A binder for this site has to cover greasy side chains on a β-sheet and a neighbouring helix while also accommodating a cluster of acidic residues beside them. The target is a DUF4251 domain-containing protein from Flammeovirga, possibly a single domain of it, and the binder is a 77-residue minibinder with three helices.

Target sequence: MRQFLRFNTLFYTSIILAMLAITHNVKAQEDFMINTGYVSTRTTLLNFNNGVSSRDLHPNSMIMLTIEGDKYRLAYLCIDELSDEAIEGSYEIVKTKSNGFKYEFDPVKIGDPKVNIFIPDGGNTWNIIVRYFDGRLINMSGVREITPEEYKILSTGKSPYTSK

Starting binder: MSPSGAESFGERLLWEILQTLIEAKKTKKGRRLIKKVIRKFRRGEPAEDLAKDPDEELIVMMALMYLSFRRRVLGSS

This is the structural model for those sequences.
């Protein structure tokens, strides 16, 4: 028998059951955050180590936002040989405030960063800001959902070991 | 935690790619390996022989999938 209530399978099953319960117990959905991957068109790192902010324009970040109950996980990665700054993270966060255009999250683990998400008019051009307590700030801008066609490209790649 | 279902296979794969690479970047050895993969990929050279054990094979595979997807979806940068 599957571990139906534990992990990956629980997630899918929980979504179905939660949707059934939510239609009876929860107000209308105005939250545009969904369980999927995203890309940013620009990633900016601000670092205040020397009292002067620095701004590095990195290429695209790939982002995964997952939702498990009232906890969110934000994972992001920007691979860029031009910068030695760490542009990656995977954090559990809890939504503390929202007003339809701005979402604020506190970290579950003390010492992890705070997160803000801005979603103008519920569109797909988000800003995701990761704010470290040590003065670093990462702004992932132009954030949009990865499309089903793009997921097919990822899933149907020829060989993961070749650059073809 | 990862998504499931037919439409979510790509989402599950992306999650595995991100988690693997994020975890690998926590060590100097992993960062160095990923940088070597990036160099090979930019030069159009095979990167598979960089891996010396199954853990490194996974990191190299996931990095190549990340880079290939970015190139094909987001352009050549």
């Amino acid at each position: 028998m599957r571990q139906f209530l534990r992990f990956n399978t629980l997630f899918y099953t929980s979504i179905i059951l939660a949707m059934l319960a939510i239609t009876h117990n929860v107000k209308a959905q105005e939250d545009f955050m969904i369980n999927t991957g995203y890309v940013s068109t620009r990633t900016t790192l601000l670092n205040f180590n020397n009292g002067v902010s620095s701004r590095d324009l990195h290429p695209n970040s790939m982002i995964m936002l997952t939702i498990e109950g009232d906890k969110y996980r934000l994972a992001y990665l920007c691979i860029d040989e031009l910068s030695d700054e760490a542009i990656e993270g995977s954090y559990e966060i809890v939504k503390t405030k929202s007003n339809g255009f701005k979402y604020e999250f506190d970290p579950v683990k003390i010492g992890d960063p705070k997160v803000n998400i801005f979603i103008p008019d519920g569109g797909n051009t988000w800003n995701i800001i990761v704010r470290y307590f040590d003065g670093r700030l990462i702004n992932m801008s132009g954030v949009r959902e990865i499309t089903p066609e793009e997921y097919k490209i990822l899933s149907t790649g020829k060989s993961p070991y070749t650059s073809k | 935690m990862s998504p499931s279902g037919a439409e979510s296979f790509g989402e599950r794969l992306l999650w595995e790619i991100l988690q693997t690479l994020i975890e690998a970047k926590k060590t100097k050895k992993g960062r160095r390996l990923i940088k070597k993969v990036i160099r090979k990929f930019r030069r159009g050279e095979p990167a598979e022989d960089l891996a010396k054990d199954p853990d490194e094979e996974l990191i190299v595979m996931m990095a190549l999938m990340y880079l290939s997807f970015r190139r094909r979806v987001l352009g050549s940068s």

All structures and outcomes here are computed, with no measured affinities behind them. Each round tests a mutation on the template, the best design so far.

Round 1 changes Glu11 to Leu in the binder's first helix, where the glutamate hydrogen-bonds to target Thr36 and rests against Tyr151. The predicted effect is negative, so the starting design remains the template. Leucine touches target Thr36, Met64 and Tyr151, but the pose shifts, and binder Gln19 loses its hydrogen bond to target Ser90. The rearrangement may cost more than the added hydrophobic contact returns.

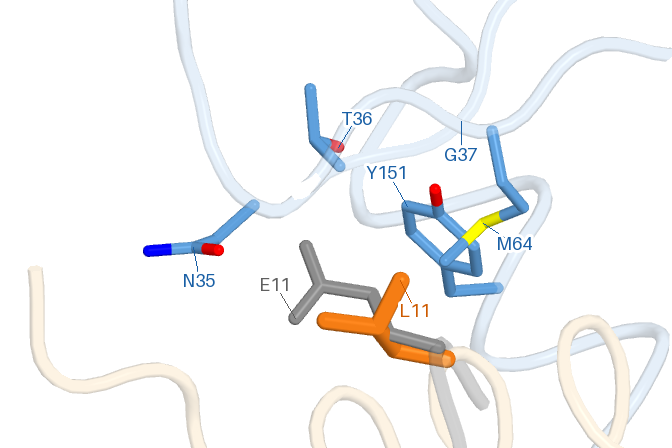
Glu11 to Leu by target Thr36, Met64 and Tyr151, with the old side chain gray, the new one orange and target residues blue. Here and below, any dashes link polar atoms that lie close in one sampled model; the text counts only contacts that most of the models share.

Round 2 takes Lys25 to Leu, further along that helix. The lysine lies against target Leu77 and forms a salt bridge with Glu88. This mutation is expected to enhance affinity, and it joins the template. Leucine sits on target Ala86 and Glu88, while binder Arg39 gains a salt bridge to target Asp84 and binder Arg70 a hydrogen bond to the backbone of target Asn60. An exposed ion pair is often worth little in water, so nonpolar cover of this strand may be the better trade.

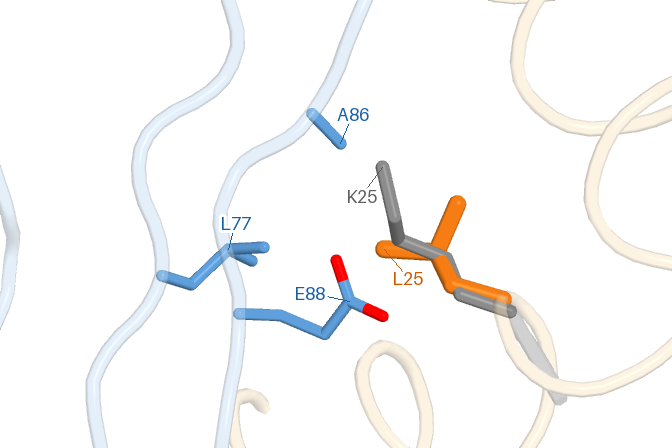
Lys25 to Leu by target Leu77, Ala86 and Glu88, with the old binder overlaid on the new pose.

In round 3 the mutation is Phe9 to Tyr, at a first-helix ring touching target Ile16 and Ser155. The predicted effect is neutral, and Phe9 stays. Tyrosine keeps only the Ser155 contact, and the links just gained by binder Arg39 and Arg70 disappear. The added hydroxyl apparently finds nothing useful to do.

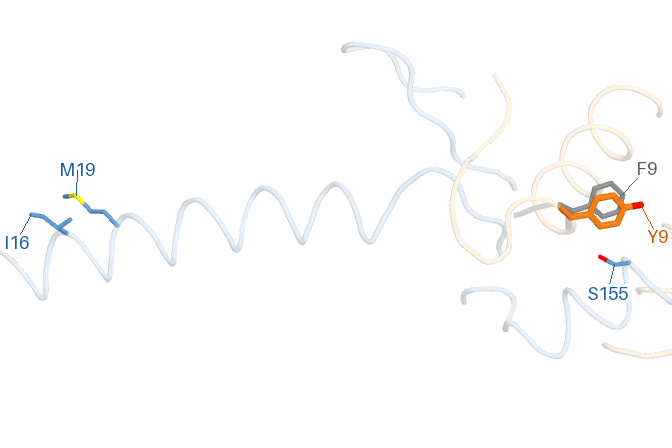
Phe9 to Tyr, with target Ile16, Met19 and Ser155.

Round 4 swaps Ile22 to Leu. This first-helix isoleucine covers target Glu88, Gly89 and Ser90. The swap is expected to reduce affinity and is dropped. Leucine reaches only Glu88, and binder Leu18 loses contact with target Met62. Since the isomers are similarly hydrophobic, shape is the likely cause: a branch near the backbone seems to fit the flat stretch around Gly89.

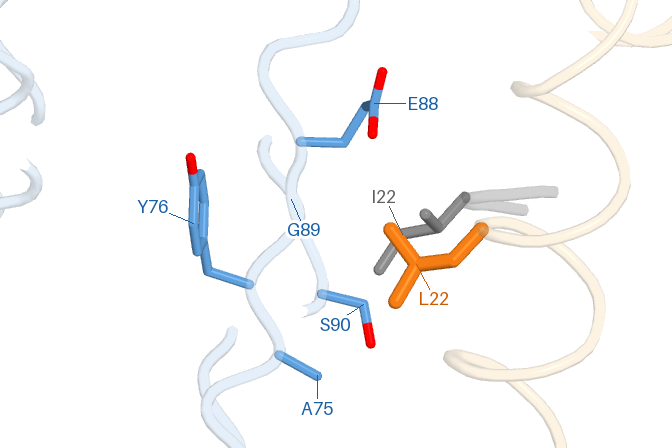
Ile22 to Leu beside target Glu88, Gly89 and Ser90.

Round 5 turns Ala47 to Tyr in a binder loop, where alanine only grazes target Tyr161. Predicted affinity is essentially unchanged, and the template keeps alanine. The new ring lies against Tyr161, but binder Glu48 gives up its own contact there, so one interaction probably just replaces another.

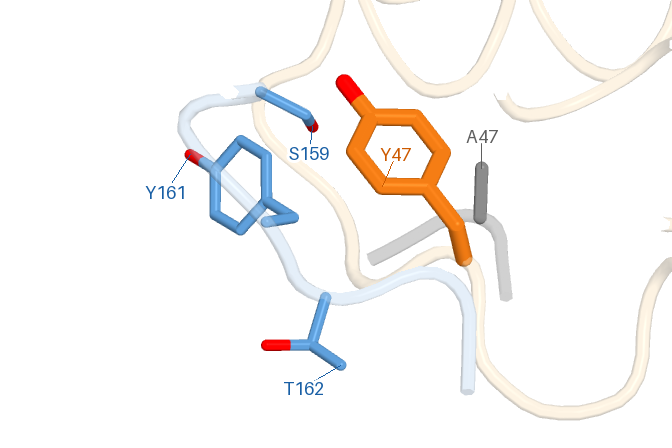
Ala47 to Tyr near target Tyr161, with the old binder superposed on the new pose.

Round 6 shortens the adjacent loop residue, Glu48 to Asp. The glutamate touches target Phe7 and Tyr161. No real change in affinity is expected, and Glu48 is retained. In a shifted pose, aspartate hydrogen-bonds to the side chain and backbone of target Ser163. Such bonds near a chain end may do little more than replace bonds to water.

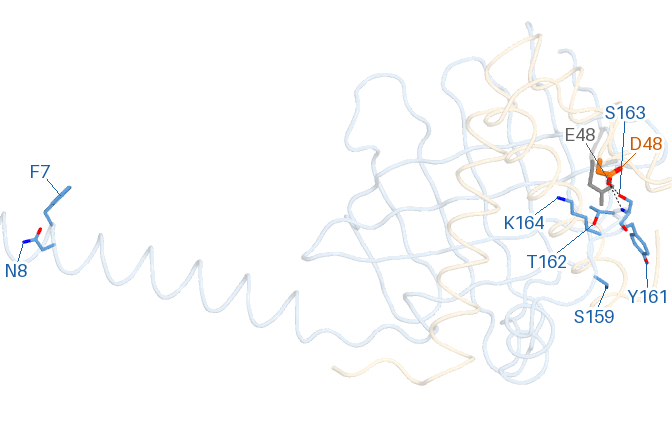
Glu48 to Asp, with target Phe7, Tyr161 and Ser163.

Round 7 changes Met65 to Ile in the third helix, where methionine contacts target Tyr12. The predicted effect is negligible, leaving the template as it is. Isoleucine merely brushes target Leu154, which suggests that this position contributes little with either side chain.

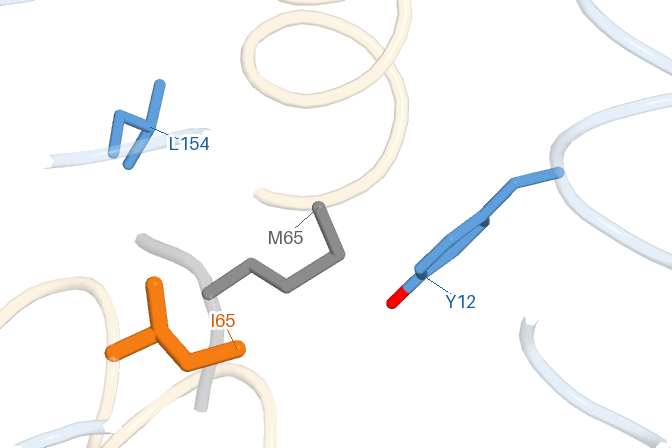
Met65 to Ile, with target Tyr12 and Leu154.

Round 8 tries Arg39 to Lys, at the second-helix residue that forms a salt bridge with target Asp84. Affinity is expected to hold about level, and arginine stays. The pose moves and lysine hardly reaches Asp84. Either that bridge is worth little or a nearby positive charge is enough.

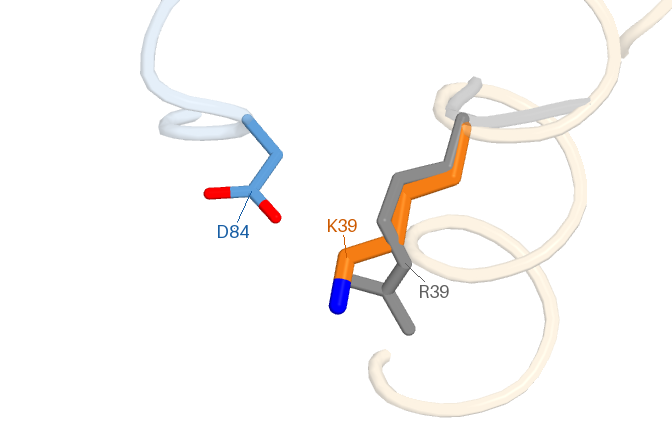
Arg39 to Lys near target Asp84, with the old binder laid over the new pose.

Round 9 mutates Glu11 to Trp. In the current template, the glutamate still hydrogen-bonds to target Thr36 and touches Tyr151. The predicted effect is neutral, so the mutation is not kept. Tryptophan meets target Met64 and Tyr151 in a shifted pose but leaves Thr36, and the gain and loss plausibly cancel.

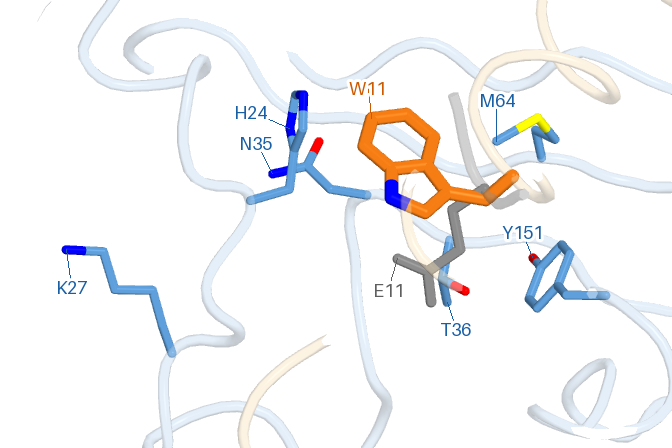
Glu11 to Trp among target Thr36, Met64 and Tyr151.

Round 10 applies Glu11 to Leu again, replacing the same contacts with target Thr36 and Tyr151, now on the template carrying Leu25. Here the predicted effect is positive, and this design becomes the template. Leucine touches Thr36, Met64 and Tyr151 just as in round 1, so its own contacts do not explain the reversal. The pose shifts again, this time bringing binder Arg31 to the backbone of target Ala86, binder Leu67 onto target Ile79 and binder Arg70 onto target Met62. Leu25 may permit a better overall seating, although variation between predictions could also contribute.

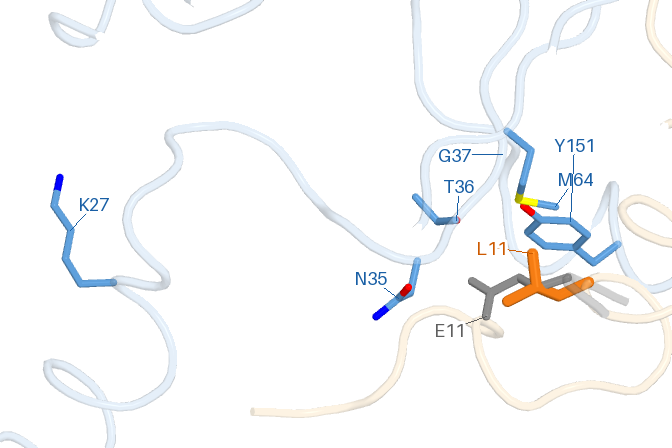
Glu11 to Leu, with target Asn35, Thr36, Met64 and Tyr151.

Round 11 converts Ile38 to Glu in the second helix, where isoleucine rests on target Ile79, Glu81 and Asp84. The predicted effect is strongly negative, and Ile38 stays. The new carboxylate sits close to that of target Glu81, the Ile79 contact is gone, and binder Arg31 loses its bonds to target Ala86 and Glu88. Charge repulsion probably compounds the loss of hydrophobic cover.

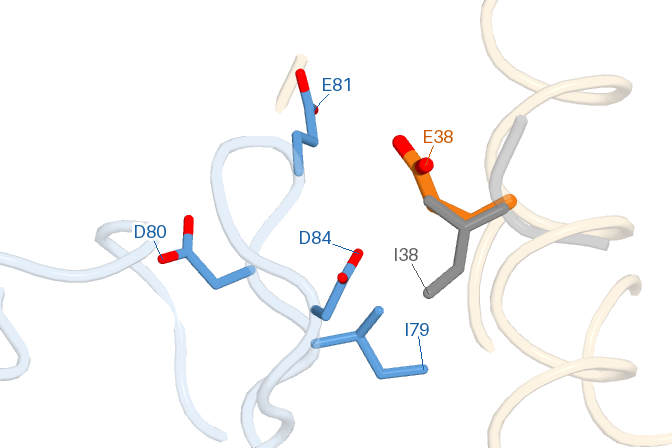
Ile38 to Glu beside target Ile79, Glu81 and Asp84.

Round 12 trims Leu67 to Ala, at a third-helix position touching target Ile79 and Glu81. Affinity is expected to fall, so leucine is kept. Alanine makes no lasting contact with the target, and binder Leu14 and Ile17 come away from target Leu154. A methyl group is probably too short to help cover Ile79.

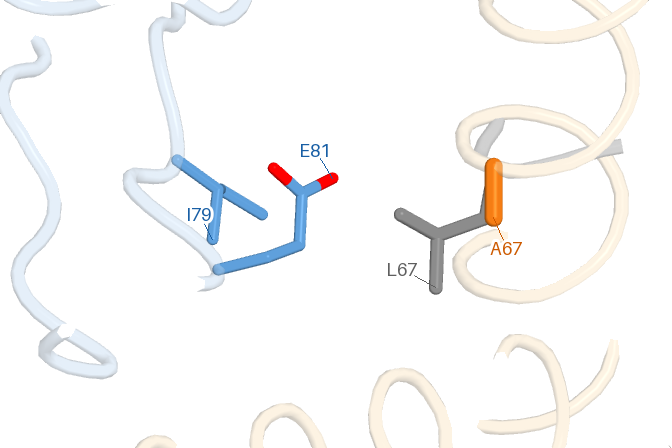
Leu67 to Ala, with target Ile79 and Glu81.

Round 13 enlarges Leu13 to Phe in the first helix, where leucine lies on target Leu154. This is expected to reduce affinity, and the template is unchanged. The ring touches target Leu154 and Ser155, but binder Phe9 loses Ser155 and binder Leu14 loses Leu154. The extra bulk seems to displace neighbours that already fit.

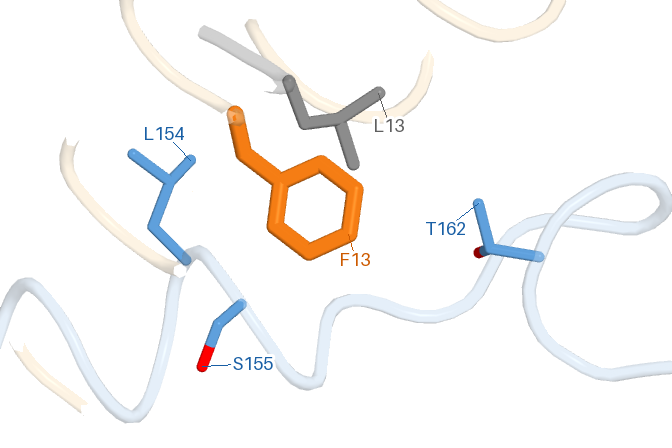
Leu13 to Phe, with target Leu154 and Ser155.

Round 14 changes Gly10 to Tyr. This first-helix glycine only skims target Tyr151, Leu154 and Ser155. The predicted effect is negative, and glycine stays. Tyrosine contacts Tyr151 and Ser155, but the pose shifts, separating binder Phe9 from target Ser155 and binder Leu67 from target Ile79. Having no side chain probably lets the two helices approach closely.

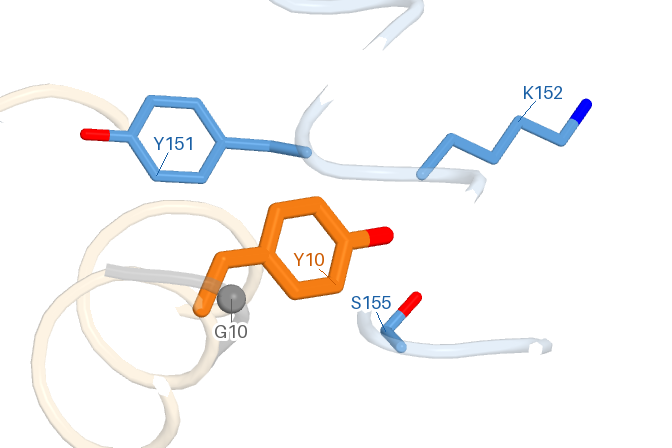
Gly10 to Tyr against target Tyr151, Lys152 and Ser155.

Round 15 takes Tyr66 to Thr in the third helix. The tyrosine spans target Met62, Leu77 and Ile79 and hydrogen-bonds to the Leu77 backbone. A large drop in affinity is predicted, so Tyr66 remains. Threonine keeps only Ile79 of these partners, with a new backbone hydrogen bond to target His58. The pose shifts, and binder Leu13 and Ile17 leave target Leu154. The tyrosine likely anchors the interface, its ring covering the sheet while its hydroxyl satisfies a backbone group.

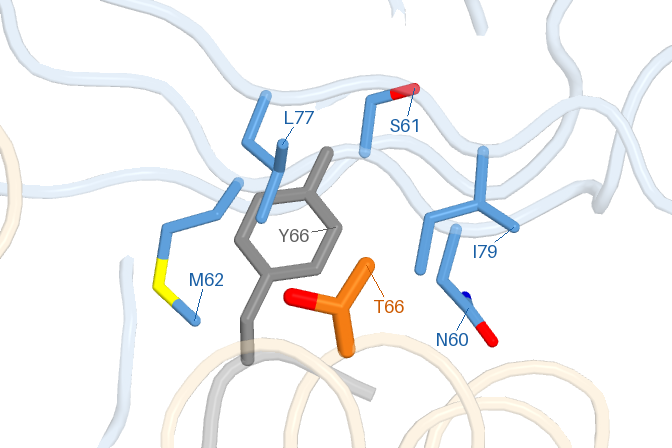
Tyr66 to Thr, with target Met62, Leu77 and Ile79.

The best design overall is the round 10 template, combining Lys25 to Leu with Glu11 to Leu. It is expected to bind more tightly than the starting design, and its interface is modelled with confidence.

Final binder: MSPSGAESFGLRLLWEILQTLIEALKTKKGRRLIKKVIRKFRRGEPAEDLAKDPDEELIVMMALMYLSFRRRVLGSS

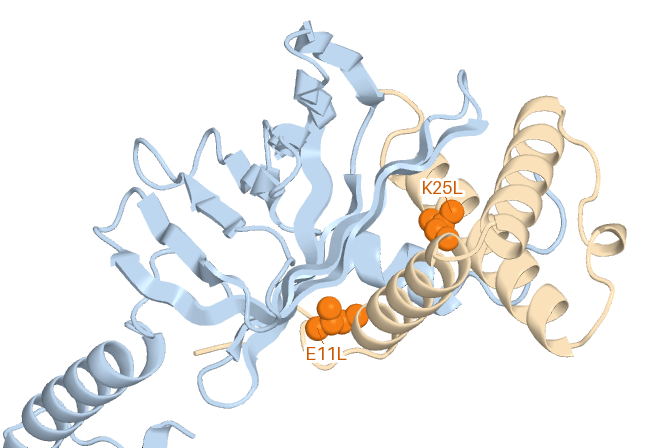
The final complex, with the target pale blue, the binder pale orange and side chains that differ from the start as orange spheres.

Against this target, the predictions favor well-fitted hydrophobic cover of the sheet. On the binder, that means Tyr66 over target Met62, Leu77 and Ile79, with Ile38 and Leu67 also on Ile79, β-branched Ile22 over target Gly89, and Leu25 by target Ala86. Leucine at binder position 11 is favored only alongside Leu25. Facing the target helix around Leu154, the preference is for glycine at binder position 10 and leucine at 13, with aromatic bulk avoided at both. Binder arginines and a lysine meet the target's acidic cluster of Glu81, Asp84, Glu85 and Glu88. Individual salt bridges there appear dispensable, but an acid at binder position 38 and a small residue at 66 carry the heaviest predicted penalties. The substitutions tried at binder positions 9, 39, 47, 48 and 65 make little predicted difference.